Designing a nanobody against a Lachnospiraceae poly(A) polymerase

How does a binder grip a surface where charges crowd around a little nonpolar ground? This largely helical site, on a sequence from Lachnospiraceae poly(A) polymerase, mixes acids and lysines with alanines and a tyrosine. Covering it displaces water, so buried charges need new partners.

Target: MKIDKVKDIDQLFEVVDGCDGGVTLVTTEGDRLNIKSKLTQYVALSYIFTAGSRIGEMELLADKPEDEAKLKAYIDSQSK

Starting nanobody: QVQLVESGGGLVQAGGSLRLSCAASGFIFSKHEDWWYRQAPGKEREWVAAITSSGGLTWYADSVKGRFTISRDNAKNTVYLQMNSLKPEDTAVYYCNVRERLGPNVWRHYWGQGTQVTVSA

The two are predicted to dock like this:
Amino acid sequence: MKIDKVKDIDQLFEVVDGCDGGVTLVTTEGDRLNIKSKLTQYVALSYIFTAGSRIGEMELLADKPEDEAKLKAYIDSQSK
Amino acid sequence: QVQLVESGGGLVQAGGSLRLSCAASGFIFSKHEDWWYRQAPGKEREWVAAITSSGGLTWYADSVKGRFTISRDNAKNTVYLQMNSLKPEDTAVYYCNVRERLGPNVWRHYWGQGTQVTVSA
Repeated sequence: MKIDKVKDIDQLFEVVDGCDGGVTLVTTEGDRLNIKSKLTQYVALSYIFTAGSRIGEMELLADKPEDEAKLKAYIDSQSK
Repeated sequence: QVQLVESGGGLVQAGGSLRLSCAASGFIFSKHEDWWYRQAPGKEREWVAAITSSGGLTWYADSVKGRFTISRDNAKNTVYLQMNSLKPEDTAVYYCNVRERLGPNVWRHYWGQGTQVTVSA
């Protein structure tokens, strides 16, 4: 799922923290970051900040379908 | 100390509707997410629907999206699963799962006993 609609990245990471399974952020260069770890979330934040207009190339992946549905619902709520 | 009681299951014809309830006691319900799961005989338990503690966010499995609606009444410590347009494939024991967040990645789970839903052709 895409993250370009997300206005509050810290809140996105809080939703990730509540997921049961693994959550991966795919960078603009195709690197895969496991953002269930706080250290990796700091790295991911740097990638998001520097992506600029390329944030639409980044992708968020959840291992469990229930976590994917939760994240999608949250991101869709940000389109306001 | 936490007690969960599911109710509202039963036998219904295909196309019919049922409303399941999950009533909770022994904690502050408004601080807990509610998740519904179901398990058919011989199959793995699968996730159905979930709702945040405030009710501000809901999400559903693709198999039930548009047919099932989850809601909550925090004054009554109760979560509801409205199941419309029921299909024989929805036949299962439905379980309420209440999740207490104790920390950033720390969740305590509580499970109900389950309620049987049977949908006849």

Numbering is sequential along each chain and follows no antibody scheme. All structures and binding changes here are computed by a model, and none is measured.

1. Problem: The binder's Arg99 forms a salt bridge with target Asp20, its Pro104 grazes target Asp17, and its Asn105 touches Asp17 and hydrogen-bonds to target Lys36. What do R99V, P104N and N105I do in CDR3? Solution: The variant comes out behind the start in the prediction, with no reliable pose. Losing polar partners is a plausible cause, though no swap is isolated.

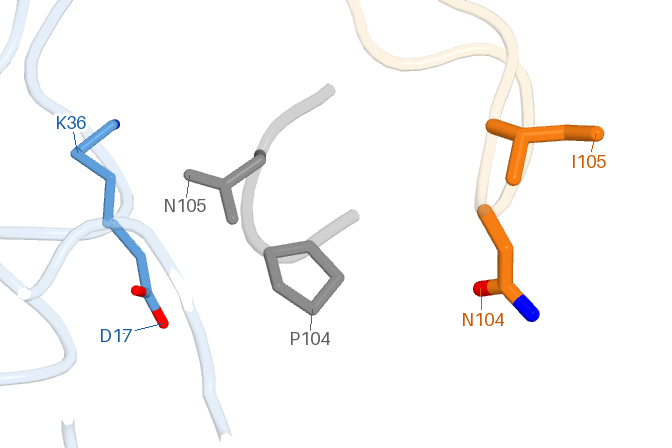
N105I and P104N on the earlier pose near target Asp17 and Lys36, with old side chains gray, new ones orange and target residues blue. Each close-up shows one of several predicted models, with close polar atoms joined by dashes; the text counts only contacts that most of the models share.

2. Problem: Binder Glu33 in CDR1 pairs with target Lys70. In CDR2, Leu57 covers target Ala73 and Tyr74, while Trp59 lies against target Ala69 and Lys70 and hydrogen-bonds to the backbone of target Glu66. What follows from E33I, L57Y and W59H? Solution: The modelled interaction gets weaker. No dependable placement emerges, perhaps because a charge pair and the helix packing are disturbed together.

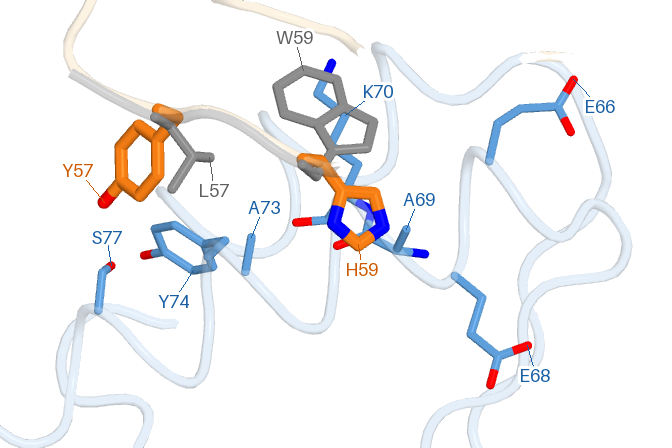
W59H and L57Y on the earlier pose, near target Glu66, Ala69, Lys70, Ala73 and Tyr74.

3. Problem: How does W59I alone fare, where the binder's tryptophan meets target Glu66, Ala69 and Lys70? Solution: It is predicted to impair binding, and the pose is uncertain. Isoleucine is hydrophobic too, but probably cannot replace the indole's broad face and hydrogen-bond donor.

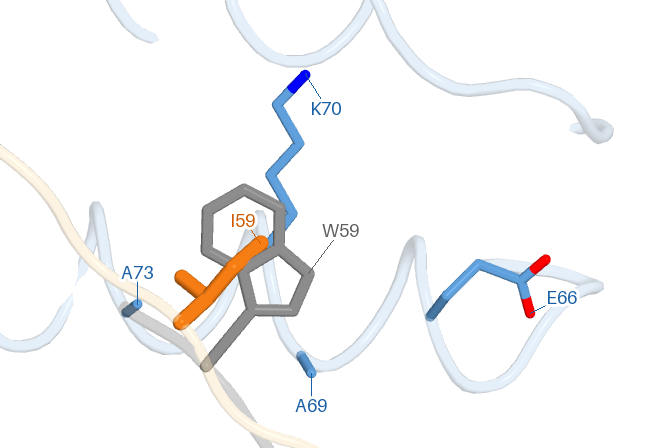
W59I beside target Glu66, Ala69, Lys70 and Ala73.

4. Problem: What happens when R99E reverses the binder's charge opposite target Asp20? Solution: The prediction puts this variant behind, without a trustworthy pose. An acid facing an acid likely turns attraction into repulsion.

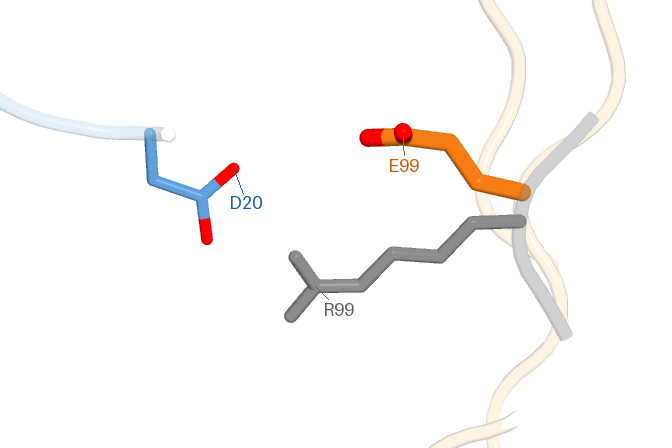
R99E on the earlier pose, beside target Asp20.

5. Problem: Binder Trp35 rests against target Glu66. What if W35R joins L57T, opposite target Ala73 and Tyr74, and N105Y, opposite target Asp17 and Lys36? Solution: Modelled binding weakens, so the start remains the current lead. The variant cannot be placed reliably, and any of these altered contacts could be responsible.

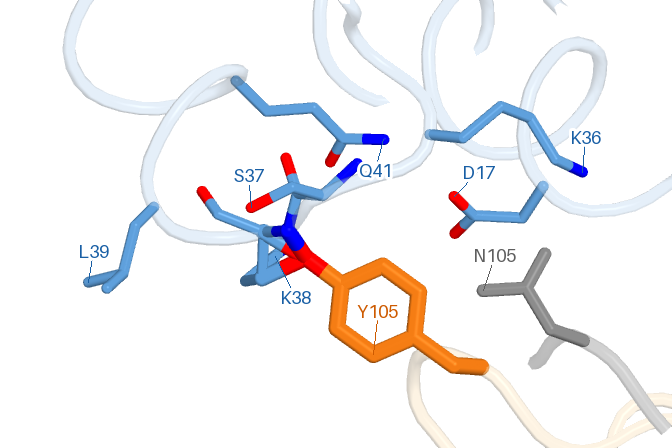
N105Y near target Asp17, Lys36 and Lys38.

6. Problem: Binder Arg108, in CDR3, has no lasting contact with the target. What does R108Q do? Solution: It comes out far ahead in the prediction and becomes the current lead. Gln108 makes no lasting contact either, but binder Lys31 gains a salt bridge to target Glu14, and binder Arg101 settles against that same acid. The binder's Trp59 and Asn105 lose their hydrogen bonds. The effect appears indirect, perhaps through loop shape or overall charge.

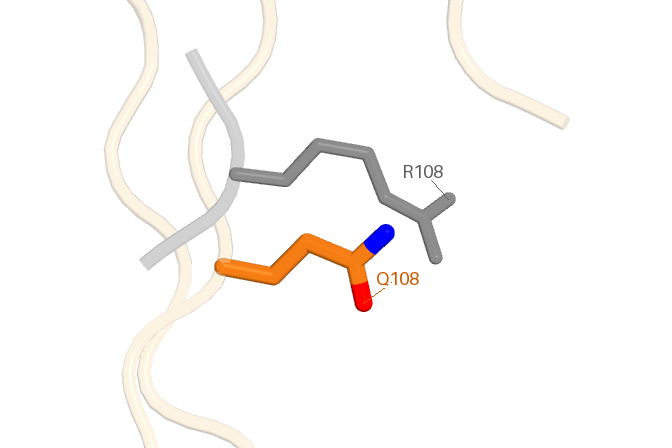
R108Q, with no target residue close enough to draw.

7. Problem: Binder Leu57 and Trp59 still cover target Ala69, Lys70, Ala73 and Tyr74. How do L57T and W59P compare? Solution: The modelled interaction gets much weaker, and no convincing pose remains. Both swaps shrink the nonpolar surface, and proline may also distort the backbone.

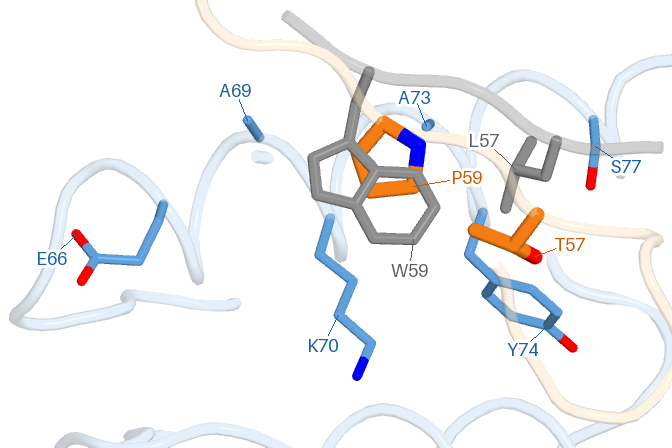
W59P and L57T near target Ala69, Lys70, Ala73 and Tyr74.

8. Problem: The binder's Arg101 forms a salt bridge with target Glu14, its Asn105 brushes target Asp17 and Lys38, and its Trp107 covers target Asp17 and Gly18. What comes of R101Y, N105G and W107N? Solution: The variant falls behind in the prediction. In a shifted pose, Tyr101 meets target Gly18, Gly105 skims target Lys36, and Asn107 hydrogen-bonds to target Asp20. Binder Tyr37 and His109 also gain hydrogen bonds, but binder Arg99 sits near target Lys70. That repulsion and the lost salt bridge may outweigh the gains.

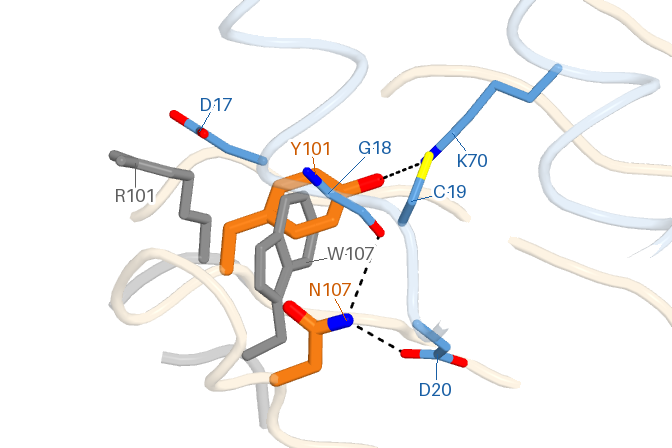
W107N and R101Y near target Asp17, Gly18, Asp20 and Lys70, with the old binder laid onto the new pose.

9. Problem: What about L57M, against target Ala73 and Tyr74, together with R101H, at the salt bridge to target Glu14? Solution: The pair is predicted to impair binding. Met57 keeps leucine's partners, while His101 has no steady one. The missing salt bridge seems the likelier cause, despite added contacts from binder Trp59 and Trp107.

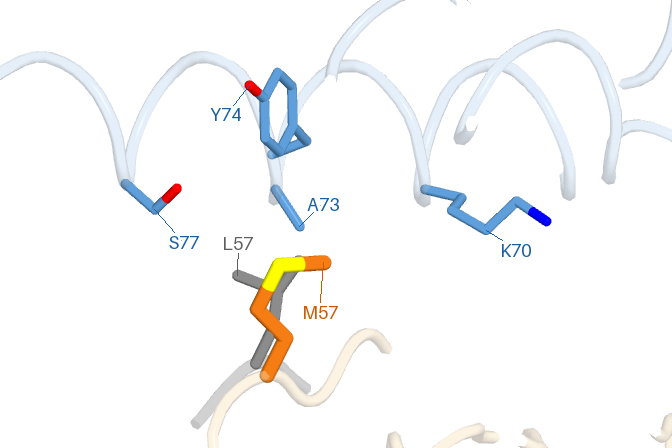
L57M near target Lys70, Ala73, Tyr74 and Ser77.

10. Problem: W59L keeps a hydrophobic side chain opposite target Ala69 and Lys70, and R99K keeps a positive charge opposite target Asp20. How do they fare? Solution: They come out far behind in the prediction, with no credible pose. Shape and reach probably matter beyond chemical class at one or both positions.

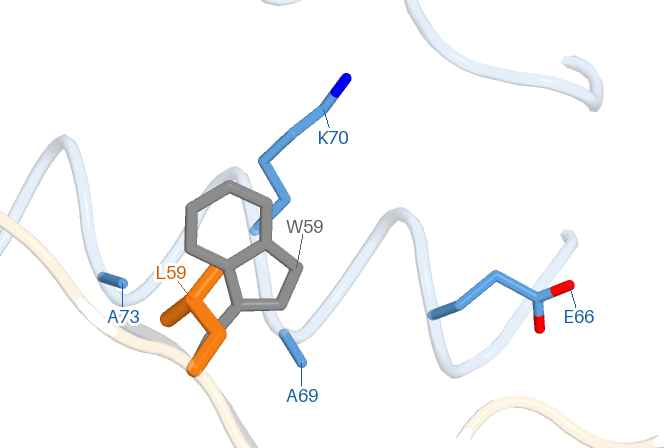
W59L on the earlier pose, near target Glu66, Ala69, Lys70 and Ala73.

11. Problem: The binder's Trp35 touches target Glu66 and Lys70, its Arg101 pairs with target Glu14, and its Trp107 covers target Asp17 and Gly18. What do W35F, R101Y and W107N achieve? Solution: The modelled interaction gets stronger, making this the current lead. Phe35 keeps the Glu66 contact, Tyr101 meets Gly18, and Asn107 hydrogen-bonds to the Gly18 backbone and target Asp20. Binder Tyr37 now touches and hydrogen-bonds to Glu66, and binder Glu33 leans on Lys70, though binder Lys31 loses its salt bridge. Variant 8 shares two of these swaps, so the difference lies in gaining Phe35, keeping Asn105, or both. The smaller ring may let the target helix sit closer.

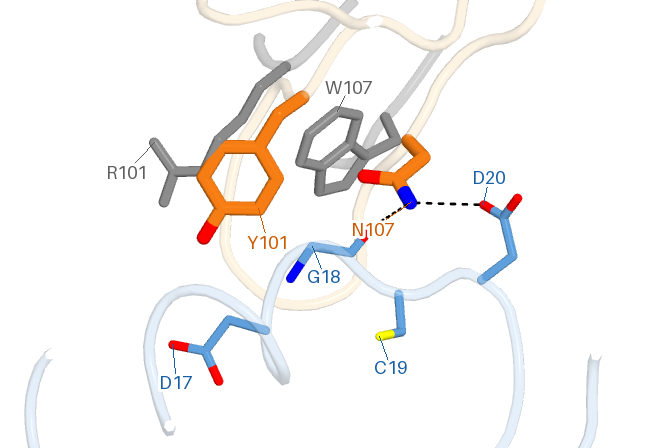
W107N and R101Y near target Asp17, Gly18 and Asp20, with the old binder laid onto the new pose.

12. Problem: Binder Glu33 holds target Lys70 through both packing and a salt bridge. What does E33I do by itself? Solution: It is predicted to impair binding severely, leaving the pose unresolved. Isoleucine offers packing but no charge, which suggests that the salt bridge matters.

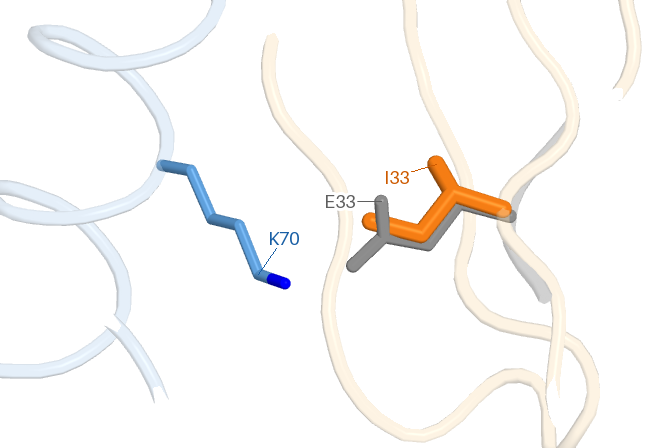
E33I on the earlier pose, beside target Lys70.

13. Problem: The neighbouring binder residue, Asp34, makes no persistent target contact. What about D34I? Solution: The modelled interaction gets far weaker. Ile34 also stays off the target, but the pose shifts, and binder Glu33, Tyr37 and Leu57 lose packing against target Lys70, Glu66 and Tyr74 respectively. Asp34 may support the shape of the binding surface.

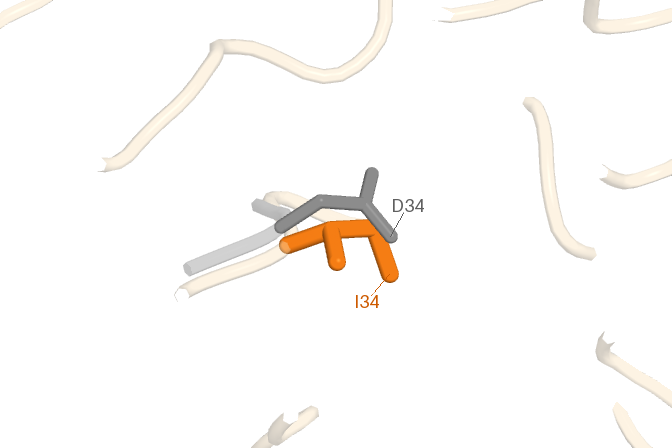
D34I, with no target residue near enough to show.

14. Problem: Binder Gly103 has no regular partner, while binder Asn105 now hydrogen-bonds to the side chain and backbone of target Lys36. What follows from G103A and N105G? Solution: The variant comes out ahead in the prediction and is now the current lead. Ala103 grazes target Asp17, and Gly105 forms a backbone-to-backbone hydrogen bond with it. Binder Pro104 also settles on Asp17, and binder Arg99 bonds to the backbone of target Gly18. Moving the glycine may let the loop bend closer. N105G also appears in variant 8, so its value may depend on context.

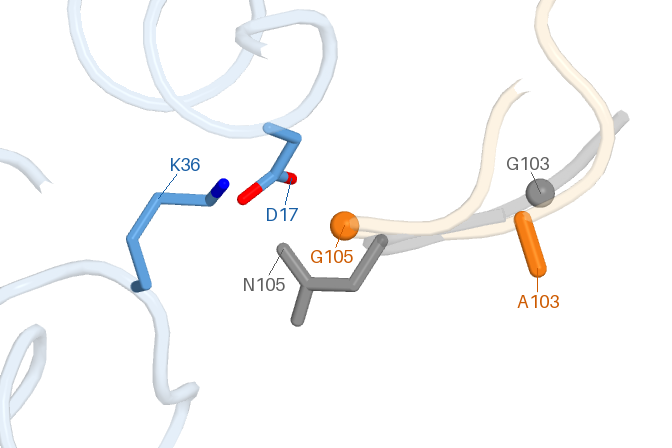
N105G and G103A near target Asp17 and Lys36.

15. Problem: The binder's Asp34 and Ser54 lack steady target contacts, and its Thr58 only brushes target Ala73. What do D34I, S54N and T58I do? Solution: Predicted binding weakens. The new residues engage no more than the old. Binder Arg99 gains a salt bridge to target Glu66 but loses its bond to target Gly18, and binder Glu33 and Phe35 lose packing. Variant 13 makes D34I the main suspect.

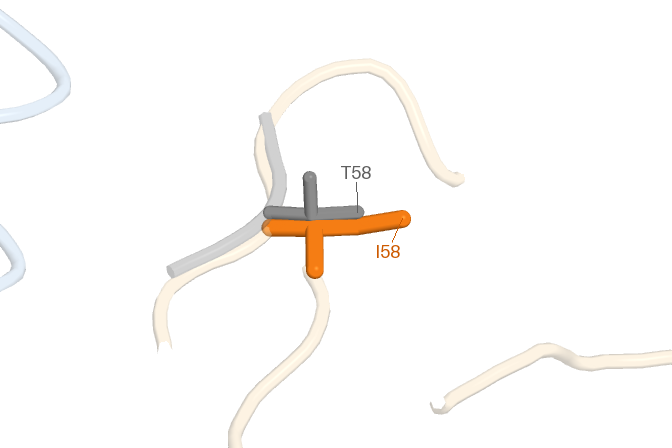
T58I, with no target residue within drawing range.

16. Problem: What does T58I do alone, at that light contact with target Ala73? Solution: The prediction is about level, and the current lead stays. Ile58 still only brushes Ala73, while binder Leu57 adds contact with target Lys70. This swap is therefore unlikely to explain variant 15.

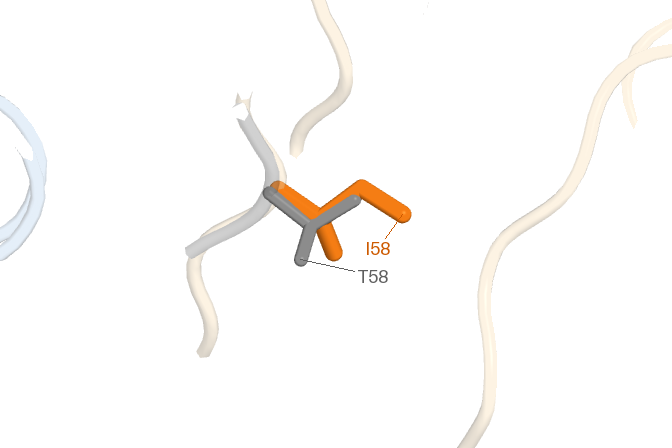
T58I as a single swap, with no target residue close enough to draw.

17. Problem: Binder Phe29, in CDR1, has no consistent target contact. How does F29S fare? Solution: The modelled interaction is essentially unchanged, and the swap is not kept. Ser29 finds no partner either, so this position probably contributes little to the interface.

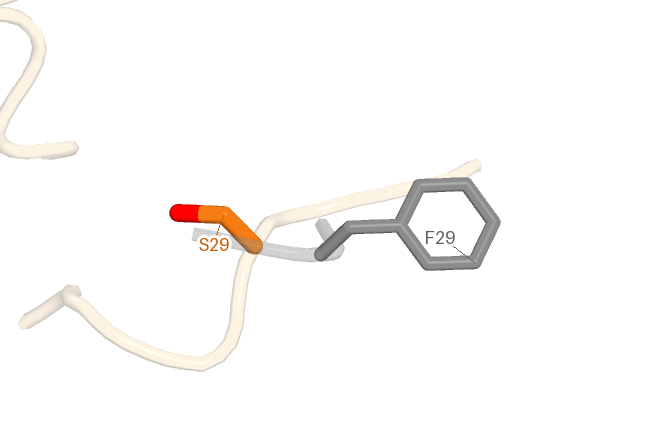
F29S, with no target residue near enough to appear.

The best design is variant 14, carrying W35F, R101Y, G103A, N105G, W107N and R108Q. It comes out far ahead of the start in the prediction, with moderate confidence in its modelled interface.

Final nanobody: QVQLVESGGGLVQAGGSLRLSCAASGFIFSKHEDFWYRQAPGKEREWVAAITSSGGLTWYADSVKGRFTISRDNAKNTVYLQMNSLKPEDTAVYYCNVREYLAPGVNQHYWGQGTQVTVSA

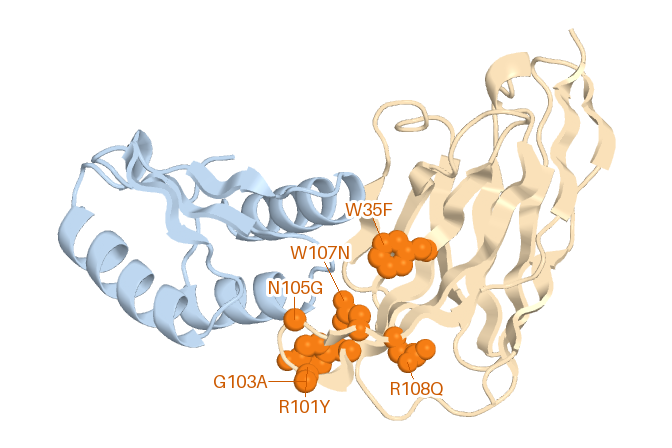
The final complex, with the target pale blue, the binder pale orange and side chains that differ from the start as orange spheres.

What does this target want from a binder? Along its helix, the predictions favor an acid at binder position 33 for target Lys70, tryptophan at 59 over target Ala69 and Lys70, and a nonpolar side chain such as leucine at 57 over target Ala73 and Tyr74. The binder's aromatic Phe35, Tyr37 and Trp47 gather around target Glu66.

Across target Asp17 to Asp20, they favor binder Arg99 for its salt bridge, Tyr101 and Pro104 for packing, and Gly105, Asn107 and His109 for hydrogen bonds, although several of these are tested only in combination and His109 is never varied. Away from direct contact, they favor glutamine over arginine at binder position 108 and aspartate over isoleucine at 34. They argue against removing the binder's charge at 33, reversing it at 99, or shrinking the tryptophan at 59.